# Reshaping a nanobody against ribosomal protein uS7

The target is small ribosomal subunit protein uS7 from Cutibacterium acnes: MPRKGPAPKRPVMVDPVYGSPLVSQLVSKILLDGKKTVAQNIVYTALEGCRAKNNTDPVQTLKRALDNIKPSLEVKSRRVGGATYQVPVEVKPARQTTLAMRWLVNFSRERREKTMAERLMNEILDASNGLGASVKRREDTHKMAEANRAFAHYRW

The starting binder is a 116-residue nanobody (VHH): EVQLVESGGGLVQPGRSLTLSCAASGFPFSSAVMGWYRQAPGKQRELVAAILSDVTFYADSVKGRFTISRDNAKNSIYLQMNSLRPEDTALYYCAALDLSTKRKYWGQGTQVTVSS

Predicted complex (target, then binder):
């Protein structure tokens, strides 16, 4: 007996223009109301704007930006003897990427440039140079964690 | 001289809301870790929430119900307490950690009582 018809098409797993899972993740974070083409246009315009500004592969610029945004430490609660303390914990790699993407998008939206593509471009460029609100958020996250480590003996 | 002055405590019914305020002076407010602690009768003082710049932390028991915020122009922090429960009854303290001197400061506390 013959088999049924052919299998359905496989979904595209990576971004079709840059071939990068980082770009696909960024598109997903930008996505509003299921309008993938609008989100792709914002991201591609921002990435090509980065290329125009620094003459560098924009996927590498994005990777550098995300690496500068990824936190390695954060604070979690710990219960000891009926009391709650803040303790520094290492951030797992998957969560580092999640937080970095979230912060990059959210702080881009808070920028004052005219279009979302310009906001995203400038935040990526700033972060790739160790600057900008996303990197500042990482720094403050680490400062909160370090403060808890330094003063663990003195009970908050 | 460092001062932390809490206000906004009181008696409220379960399920209601209350906002605590803390006015701070005498140290570099914008670079300090600010926080709220509470102490119920017969219990140790425990951290409720902390804030540095835009980074916040919450005890698991208050997450989703309480929100800490800061206003650098007024040198103040706030604790919005929603969906209050009888176990939230405690003396609430404003606290500051000056990161440059590593000194800790405490307010006098404001009483929050949640009961029918």
């Amino acid at each position: 007996m013959p088999r049924k018809g052919p299998a359905p098409k496989r979904p595209v797993m990576v971004d079709p223009v840059y071939g990068s899972p980082l770009v696909s993740q960024l598109v997903s974070k930008i996505l509003l109301d299921g309008k993938k083409t609008v989100a792709q246009n914002i991201v591609y315009t921002a990435l090509e704007g980065c290329r125009a500004k620094n003459n560098t592969d924009p996927v590498q610029t994005l990777k550098r930006a995300l690496d500068n945004i990824k936190p390695s430490l954060e604070v979690k609660s710990r219960r000891v003897g009926g009391a709650t303390y803040q303790v520094p914990v290492e951030v797992k790699p998957a969560r580092q990427t999640t937080l970095a993407m979230r912060w990059l998008v959210n702080f881009s939206r808070e920028r004052r440039e005219k279009t979302m593509a310009e906001r995203l471009m400038n935040e990526i460029l700033d972060a790739s140079n160790g600057l900008g609100a996303s990197v500042k958020r990482r720094e403050d996250t680490h400062k909160m964690a370090e403060a808890n480590r330094a003063f663990a003996h003195y009970r908050w | 001289e460092v001062q932390l002055v809490e206000s906004g405590g009181g008696l409220v019914q379960p399920g209601r809301s209350l906002t605590l305020s803390c006015a701070a002076s005498g140290f570099p407010f914008s670079s300090a870790v600010m926080g709220w602690y509470r102490q119920a009768p017969g219990k140790q003082r425990e951290l409720v929430a902390a804030i540095l710049s835009d980074v916040t932390f919450y005890a698991d028991s208050v997450k989703g119900r309480f929100t800490i915020s800061r206003d650098n122009a007024k040198n103040s922090i706030y604790l919005q307490m929603n969906s209050l429960r009888p176990e939230d009854t405690a003396l609430y303290y404003c606290a500051a950690l000056d990161l440059s001197t590593k000194r800790k400061y405490w307010g006098q506390g404001t009483q929050v009582t949640v009961s029918s």

The target site includes a helical stretch from Arg137 to Phe151, the tail from His153 to Trp156, and the strand residues Val75, Ser77, Thr84 and Gln86. Numbering is sequential along each chain and follows no antibody scheme.

All structures and binding effects here are computed, not measured. Each design makes substitutions in the parent, the best nanobody so far.

## 1. Leu52→Lys, Ala95→Tyr, Leu97→Tyr

CDR2 receives a positive charge and CDR3 two aromatic rings. The starting nanobody has no reliable placement on the target, so the old residues' partners are unknown. Predicted binding is weaker. This design cannot be placed reliably either, leaving the loss unexplained.

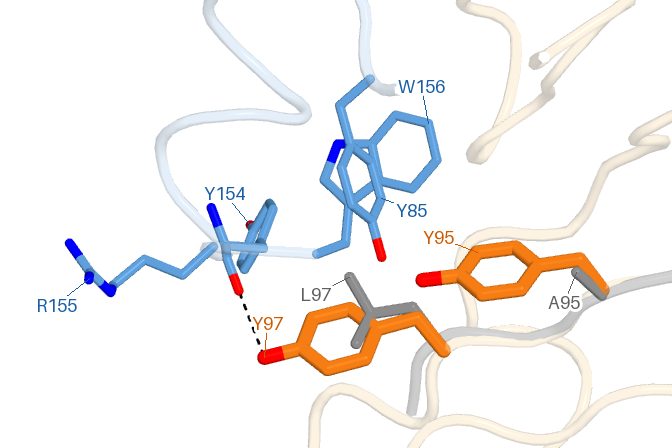
Leu97→Tyr and Ala95→Tyr, with the old binder laid onto the new pose, old side chains gray, new ones orange, and target Tyr85, Tyr154, Arg155 and Trp156 blue. Here and below, any dashes link polar atoms that lie close in one sampled model; the text counts only contacts that most of the models share.

## 2. Ile51→Phe, Asp54→Tyr, Ala59→Asn

Three CDR2 residues with no known partners grow larger, and a negative charge disappears. By the model, this design is less likely to bind. Its position stays uncertain, and no single substitution can be blamed.

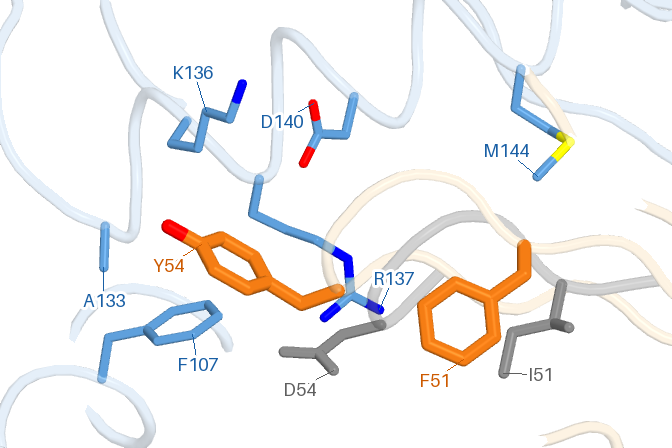
Asp54→Tyr and Ile51→Phe, with target Phe107, Lys136, Arg137, Asp140 and Met144.

## 3. Leu52→Gln, Phe57→Leu, Leu97→Trp

CDR2 gains a polar amide and loses a ring, while CDR3 gains a bulky indole. The predicted effect is negative. There are no dependable contacts, before or after, to say why.

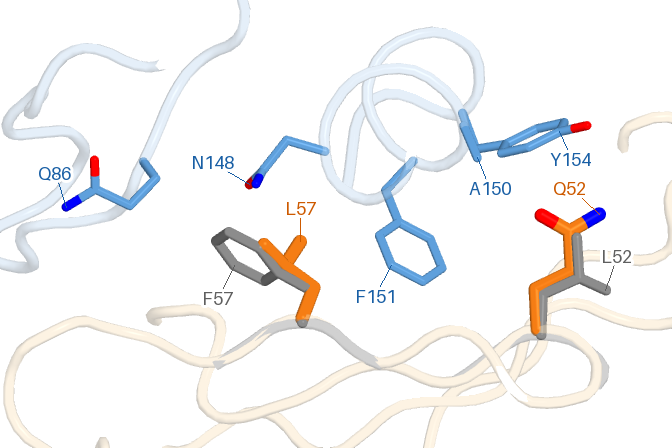
Phe57→Leu and Leu52→Gln, with the old binder overlaid on the new pose and target Gln86, Asn148, Phe151 and Tyr154.

## 4. Leu52→Ile

This CDR2 substitution keeps size and hydrophobicity but moves the side chain's branch nearer the backbone. The result is a predicted loss, for which the unsettled pose offers no explanation.

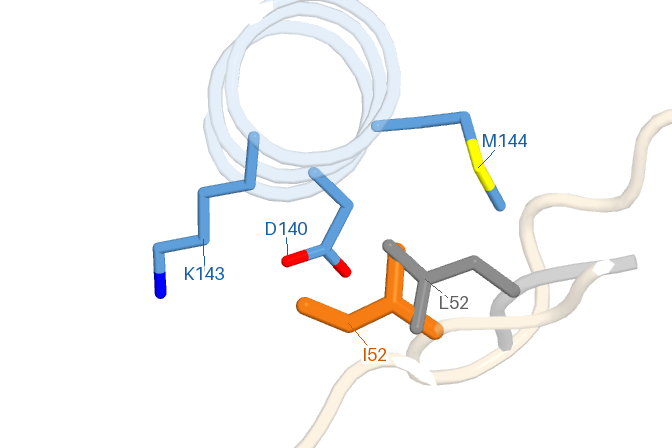
Leu52→Ile, with target Asp140, Lys143 and Met144.

## 5. Leu52→Trp, Ala95→Met

Larger hydrophobic side chains enter CDR2 and CDR3. The design is predicted to bind more weakly, and the added bulk brings no well-defined binding mode.

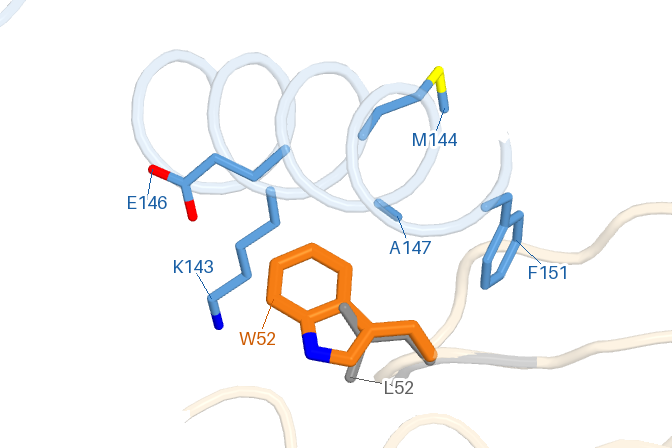
Leu52→Trp, with the old binder overlaid on the new pose and target Lys143, Met144, Glu146, Ala147 and Phe151.

## 6. Lys102→Arg

This CDR3 position keeps its positive charge, now spread over a flat guanidinium group. Predicted binding weakens. The placement remains too uncertain to suggest a cause.

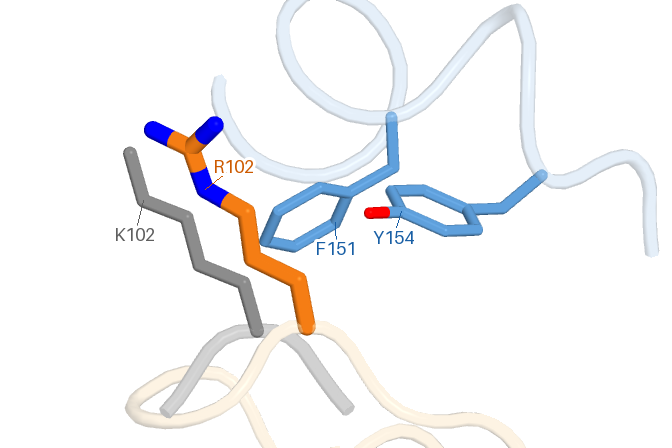
Lys102→Arg, with target Phe151 and Tyr154.

## 7. Lys104→Ile

A flexible, charged CDR3 residue with no known partners becomes shorter and hydrophobic. The result is a predicted gain, and this design becomes the parent.

The nanobody now has a credible pose, with Ile104 resting against target Phe151 and Tyr154. These rings probably suit a branched hydrocarbon better than lysine, whose charge is costly to withdraw from water.

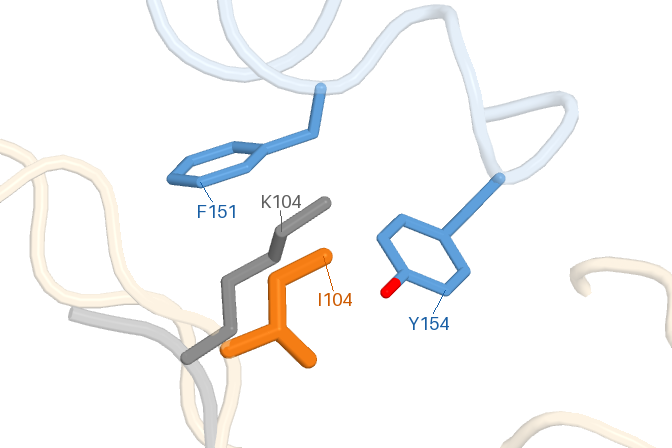
Lys104→Ile, with the old binder overlaid on the new pose and target Phe151 and Tyr154.

## 8. Lys102→Arg

Arginine is tried in the new parent, where Lys102 only grazes target Phe151. Predicted binding is about the same, and the parent is retained.

Arg102 forms a salt bridge with target Glu146, and binder Asp54 forms another with target Arg137. However, contacts elsewhere with target Ala147, Asp140 and Ser77 are lost, which may offset the new ion pairs.

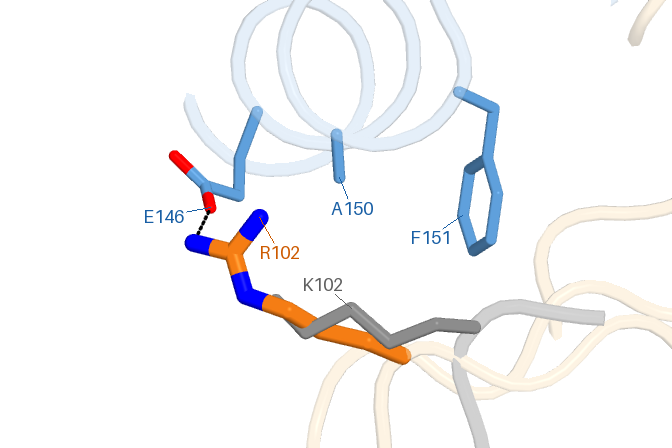
Lys102→Arg, with target Glu146, Ala150 and Phe151.

## 9. Lys102→Trp

The same lysine at the edge of target Phe151 becomes a large aromatic residue. The predicted effect is roughly neutral, so the substitution is not kept.

Trp102 lies against target Glu146, Ala147 and Ala150. Binder Val33 and Tyr37 pick up target Phe151, while some packing on target Tyr154 and Trp156 disappears. The design seems to trade one set of contacts for another.

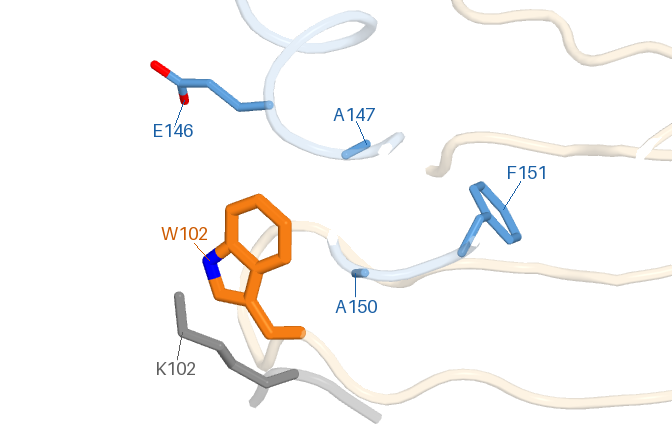
Lys102→Trp, with target Glu146, Ala147, Ala150 and Phe151.

## 10. Ala50→Glu, Leu52→Asp, Arg103→Val

In CDR2, Ala50 sits against target Trp156, and Leu52 against target Asp140, Lys143 and Met144. Arg103 in CDR3 brushes target Phe151. Predicted binding is far weaker after these substitutions.

The defined pose is lost. Placing two carboxylates at packed positions, one beside the acidic target Asp140, is a plausible cause, though the three effects cannot be separated.

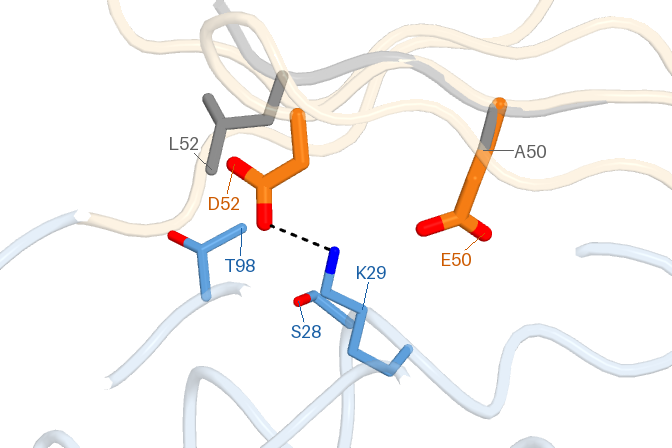
Leu52→Asp and Ala50→Glu, with the old binder overlaid on the new pose and target Ser28, Lys29 and Thr98.

## 11. Leu52→Ile, Lys102→Arg

Two conservative substitutions replace the leucine on target Asp140, Lys143 and Met144 and the lysine near target Phe151. The design is predicted to bind slightly more tightly, and both are carried forward.

Ile52 contacts target Asp140 and Lys143, while Arg102 skims target Ala150 and Phe151. These contacts do not explain the small gain. Each substitution alone is unfavorable in the starting nanobody, and Arg102 is neutral in design 8, so their effects appear to depend on the surrounding sequence.

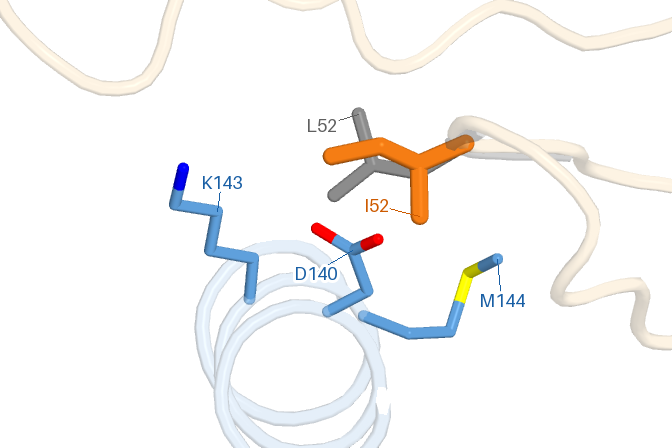
Leu52→Ile, with target Asp140, Lys143 and Met144.

## 12. Val55→Asn, Leu99→Lys

Val55 in CDR2 leans on target Arg137 and Asp140. Leu99 in CDR3 covers target Lys143, Glu146, Ala147 and Phe151. Replacing both brings a large predicted loss.

No trustworthy pose remains. Despite its charges, this helix probably favors nonpolar partners here, since even charged side chains have hydrocarbon stems to pack against. Either substitution, or both, could be responsible.

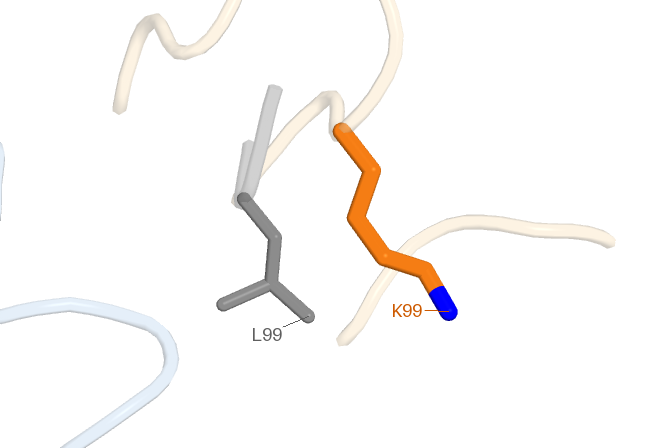
Leu99→Lys, with the old binder overlaid on the new pose and no target residue close enough to draw.

## 13. Ile52→Asp, Asp54→Tyr

Ile52 contacts target Asp140 and Lys143, while its CDR2 neighbor Asp54 lies near the like charge of Asp140. By the model, the new design is far less likely to bind.

Its placement becomes uncertain. Removing Asp54 might ease repulsion, but Asp52 puts an acid back near target Asp140 and sacrifices hydrophobic packing. That reading fits design 10, although the tyrosine may also contribute.

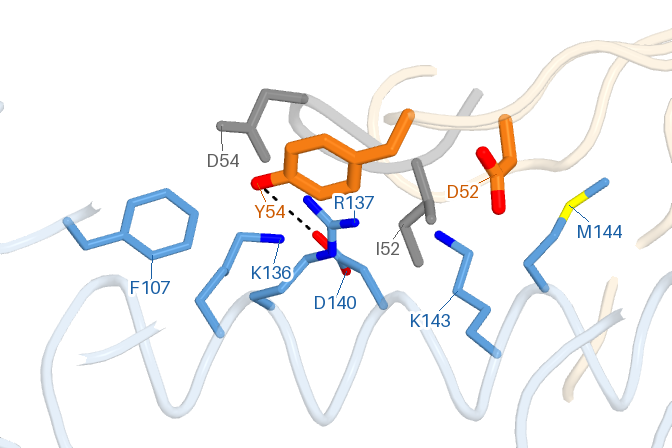
Ile52→Asp and Asp54→Tyr, with target Lys136, Arg137, Asp140, Lys143 and Met144.

## 14. Ala32→Tyr

Ala32 in CDR1 has no consistent contact with the target. Predicted binding is essentially unchanged with tyrosine, and the parent stays. The ring finds no steady partner either, and gains and losses elsewhere appear to balance.

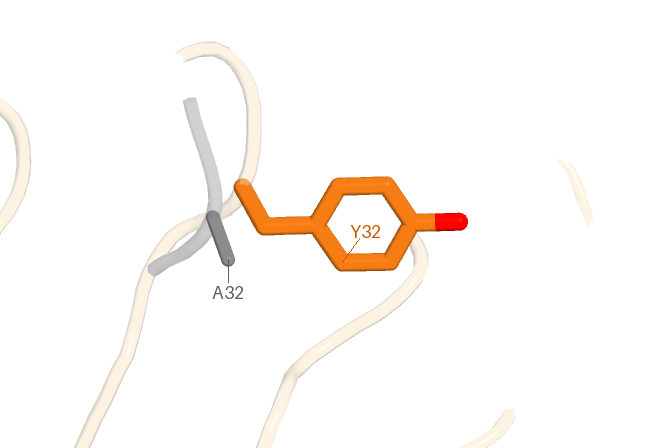
Ala32→Tyr, with no target residue close enough to draw.

## 15. Ile52→Lys, Val55→Trp

Between them, these two CDR2 residues cover target Arg137, Asp140 and Lys143. The predicted effect of replacing them is strongly negative.

The nanobody no longer settles into a clear position. Lysine could in principle pair with target Asp140, but it could also repel target Lys143, and tryptophan may be too large for valine's space. Neither effect is isolated.

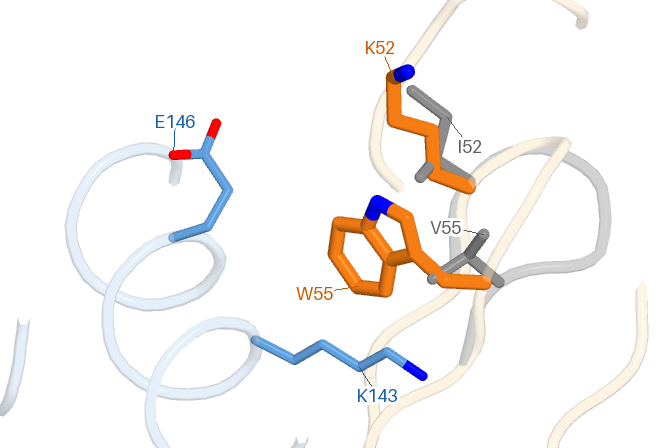
Val55→Trp and Ile52→Lys, with the old binder overlaid on the new pose and target Lys143 and Glu146.

## 16. Ser31→Asp, Ser53→Gly, Phe57→Thr

Ser31 in CDR1 has no steady partner. In CDR2, Ser53 hydrogen-bonds to target Lys136 and Asp140, and Phe57 lies against target Val75, Lys76, Gln86 and Met144. The design is predicted to bind far more tightly and becomes the parent.

Asp31 lightly touches target Lys143, Gly53 grazes target Asp140, and Thr57 nestles against target Met144 and Trp156. Framework residues Tyr37 and Arg45 gain contact with target Tyr154, and binder Asp54 no longer crowds target Asp140.

Smaller side chains and glycine's flexibility may let CDR2 seat better, bringing the framework against the target's tail. The credit belongs to the three substitutions as a group.

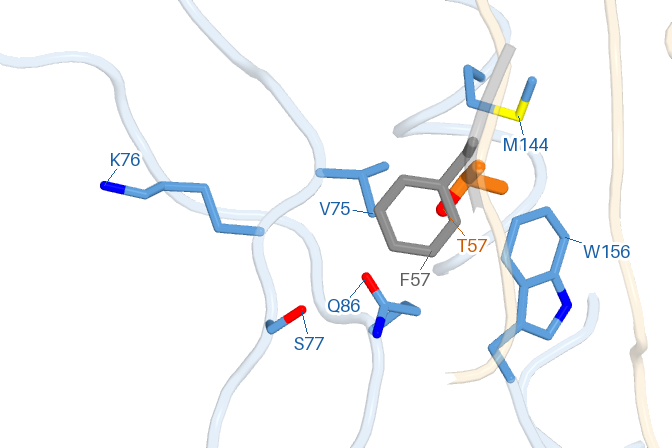
Phe57→Thr, with target Val75, Lys76, Ser77, Gln86, Met144 and Trp156.

## 17. Ile52→Leu, Thr57→Gln, Ile104→Arg

In this parent, Ile52 meets target Asp140, Lys143 and Met144, Thr57 meets target Met144 and Trp156, and Ile104 meets target Phe151 and Tyr154. Predicted binding becomes far weaker.

The pose shifts. Leu52 loses target Met144, and Gln57 leaves target Trp156 while gaining a hydrogen bond to target Asn148. Arg104 lies along target Arg155 and Trp156, hydrogen-bonding to the former's backbone, and binder Tyr37 and Arg45 lose target Tyr154. The new bonds apparently cannot replace the lost packing. A penalty for charge at 104 would agree with design 7, but is not isolated here.

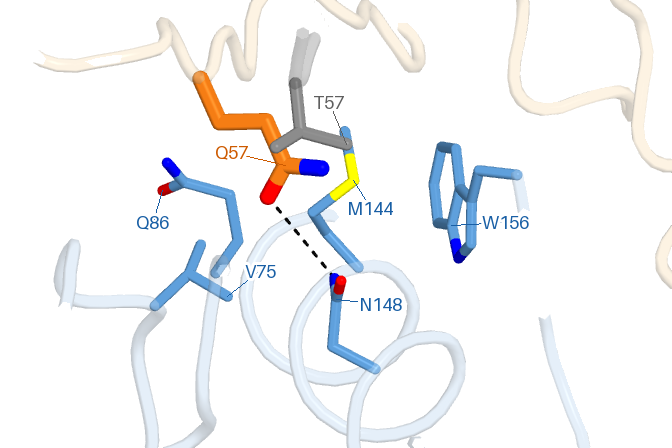
Thr57→Gln, with target Val75, Gln86, Met144, Asn148 and Trp156.

## 18. Pro28→Thr, Ile52→Phe, Asp98→Pro

Pro28 in CDR1 has no regular partner, Ile52 sits on target Asp140, Lys143 and Met144, and Asp98 in CDR3 just reaches target Phe151. The outcome is a large predicted loss.

The complex is no longer well defined. A ring at 52 may crowd the helix, or proline may distort CDR3, but no contacts are available to decide.

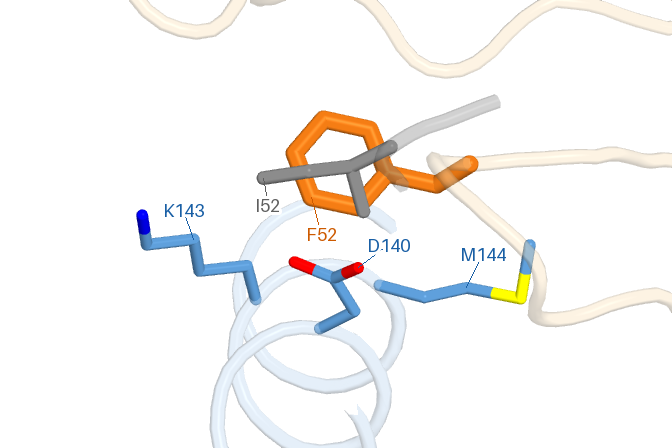
Ile52→Phe, with target Asp140, Lys143 and Met144.

## 19. Ile52→Tyr

Only the isoleucine against target Asp140, Lys143 and Met144 changes. The design is predicted to bind far more weakly.

Tyr52 touches the same residues, but the nanobody shifts. Binder Val33 and Tyr37 move onto target Trp156, Val33 leaves target Ala147, and Tyr37 and Arg45 leave target Tyr154. The ring probably fits only by displacing the rest of the interface, so a substitution can keep its own partners and still cost contacts elsewhere.

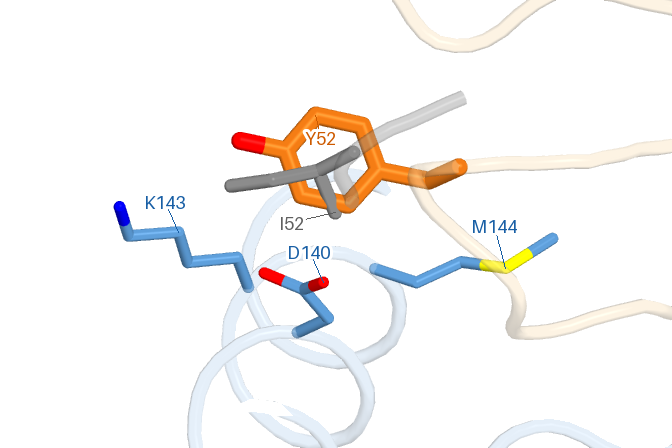
Ile52→Tyr, with target Asp140, Lys143 and Met144.

## What this target wants from a binder

Design 16 is the best overall, with far stronger predicted binding than the start. It carries Ser31→Asp, Leu52→Ile, Ser53→Gly, Phe57→Thr, Lys102→Arg and Lys104→Ile.

Its sequence is: EVQLVESGGGLVQPGRSLTLSCAASGFPFSDAVMGWYRQAPGKQRELVAAIIGDVTTYADSVKGRFTISRDNAKNSIYLQMNSLRPEDTALYYCAALDLSTRRIYWGQGTQVTVSS

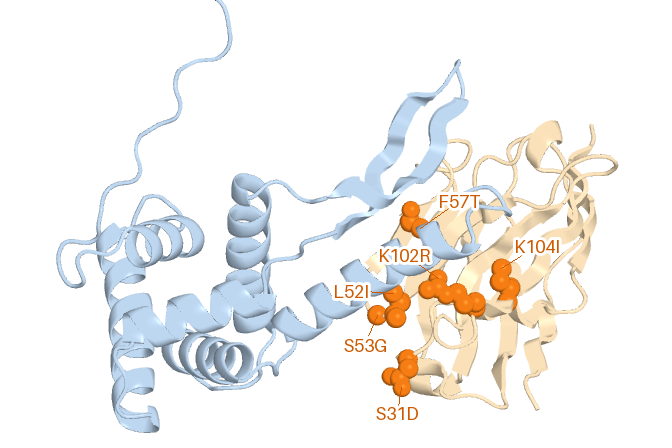
The whole final complex, with the target pale blue, the binder pale orange and side chains that differ from the start as orange spheres.

The predictions favor hydrophobic cover for the target's aromatic end. Binder Ile104, the clearest single improvement, lies on Phe151 and Tyr154. The framework's Tyr37, Arg45 and Trp106 also meet target Tyr154, while binder Leu47, Ala50 and Leu97 meet target Trp156.

Along the target helix, they favor moderately sized aliphatic side chains: binder Ile52, Val55 and Leu99. Small residues at 53 and 57 do well in combination with Asp31. Position 102 is more tolerant, accepting lysine, arginine or tryptophan once Ile104 is present.

The predictions argue against positive charge at 104 and against aromatic or charged residues at 52, although most of those come with other substitutions. Extra salt bridges or hydrogen bonds are not enough by themselves. The favored binder keeps its packing on the helix and on target Tyr154 at the same time.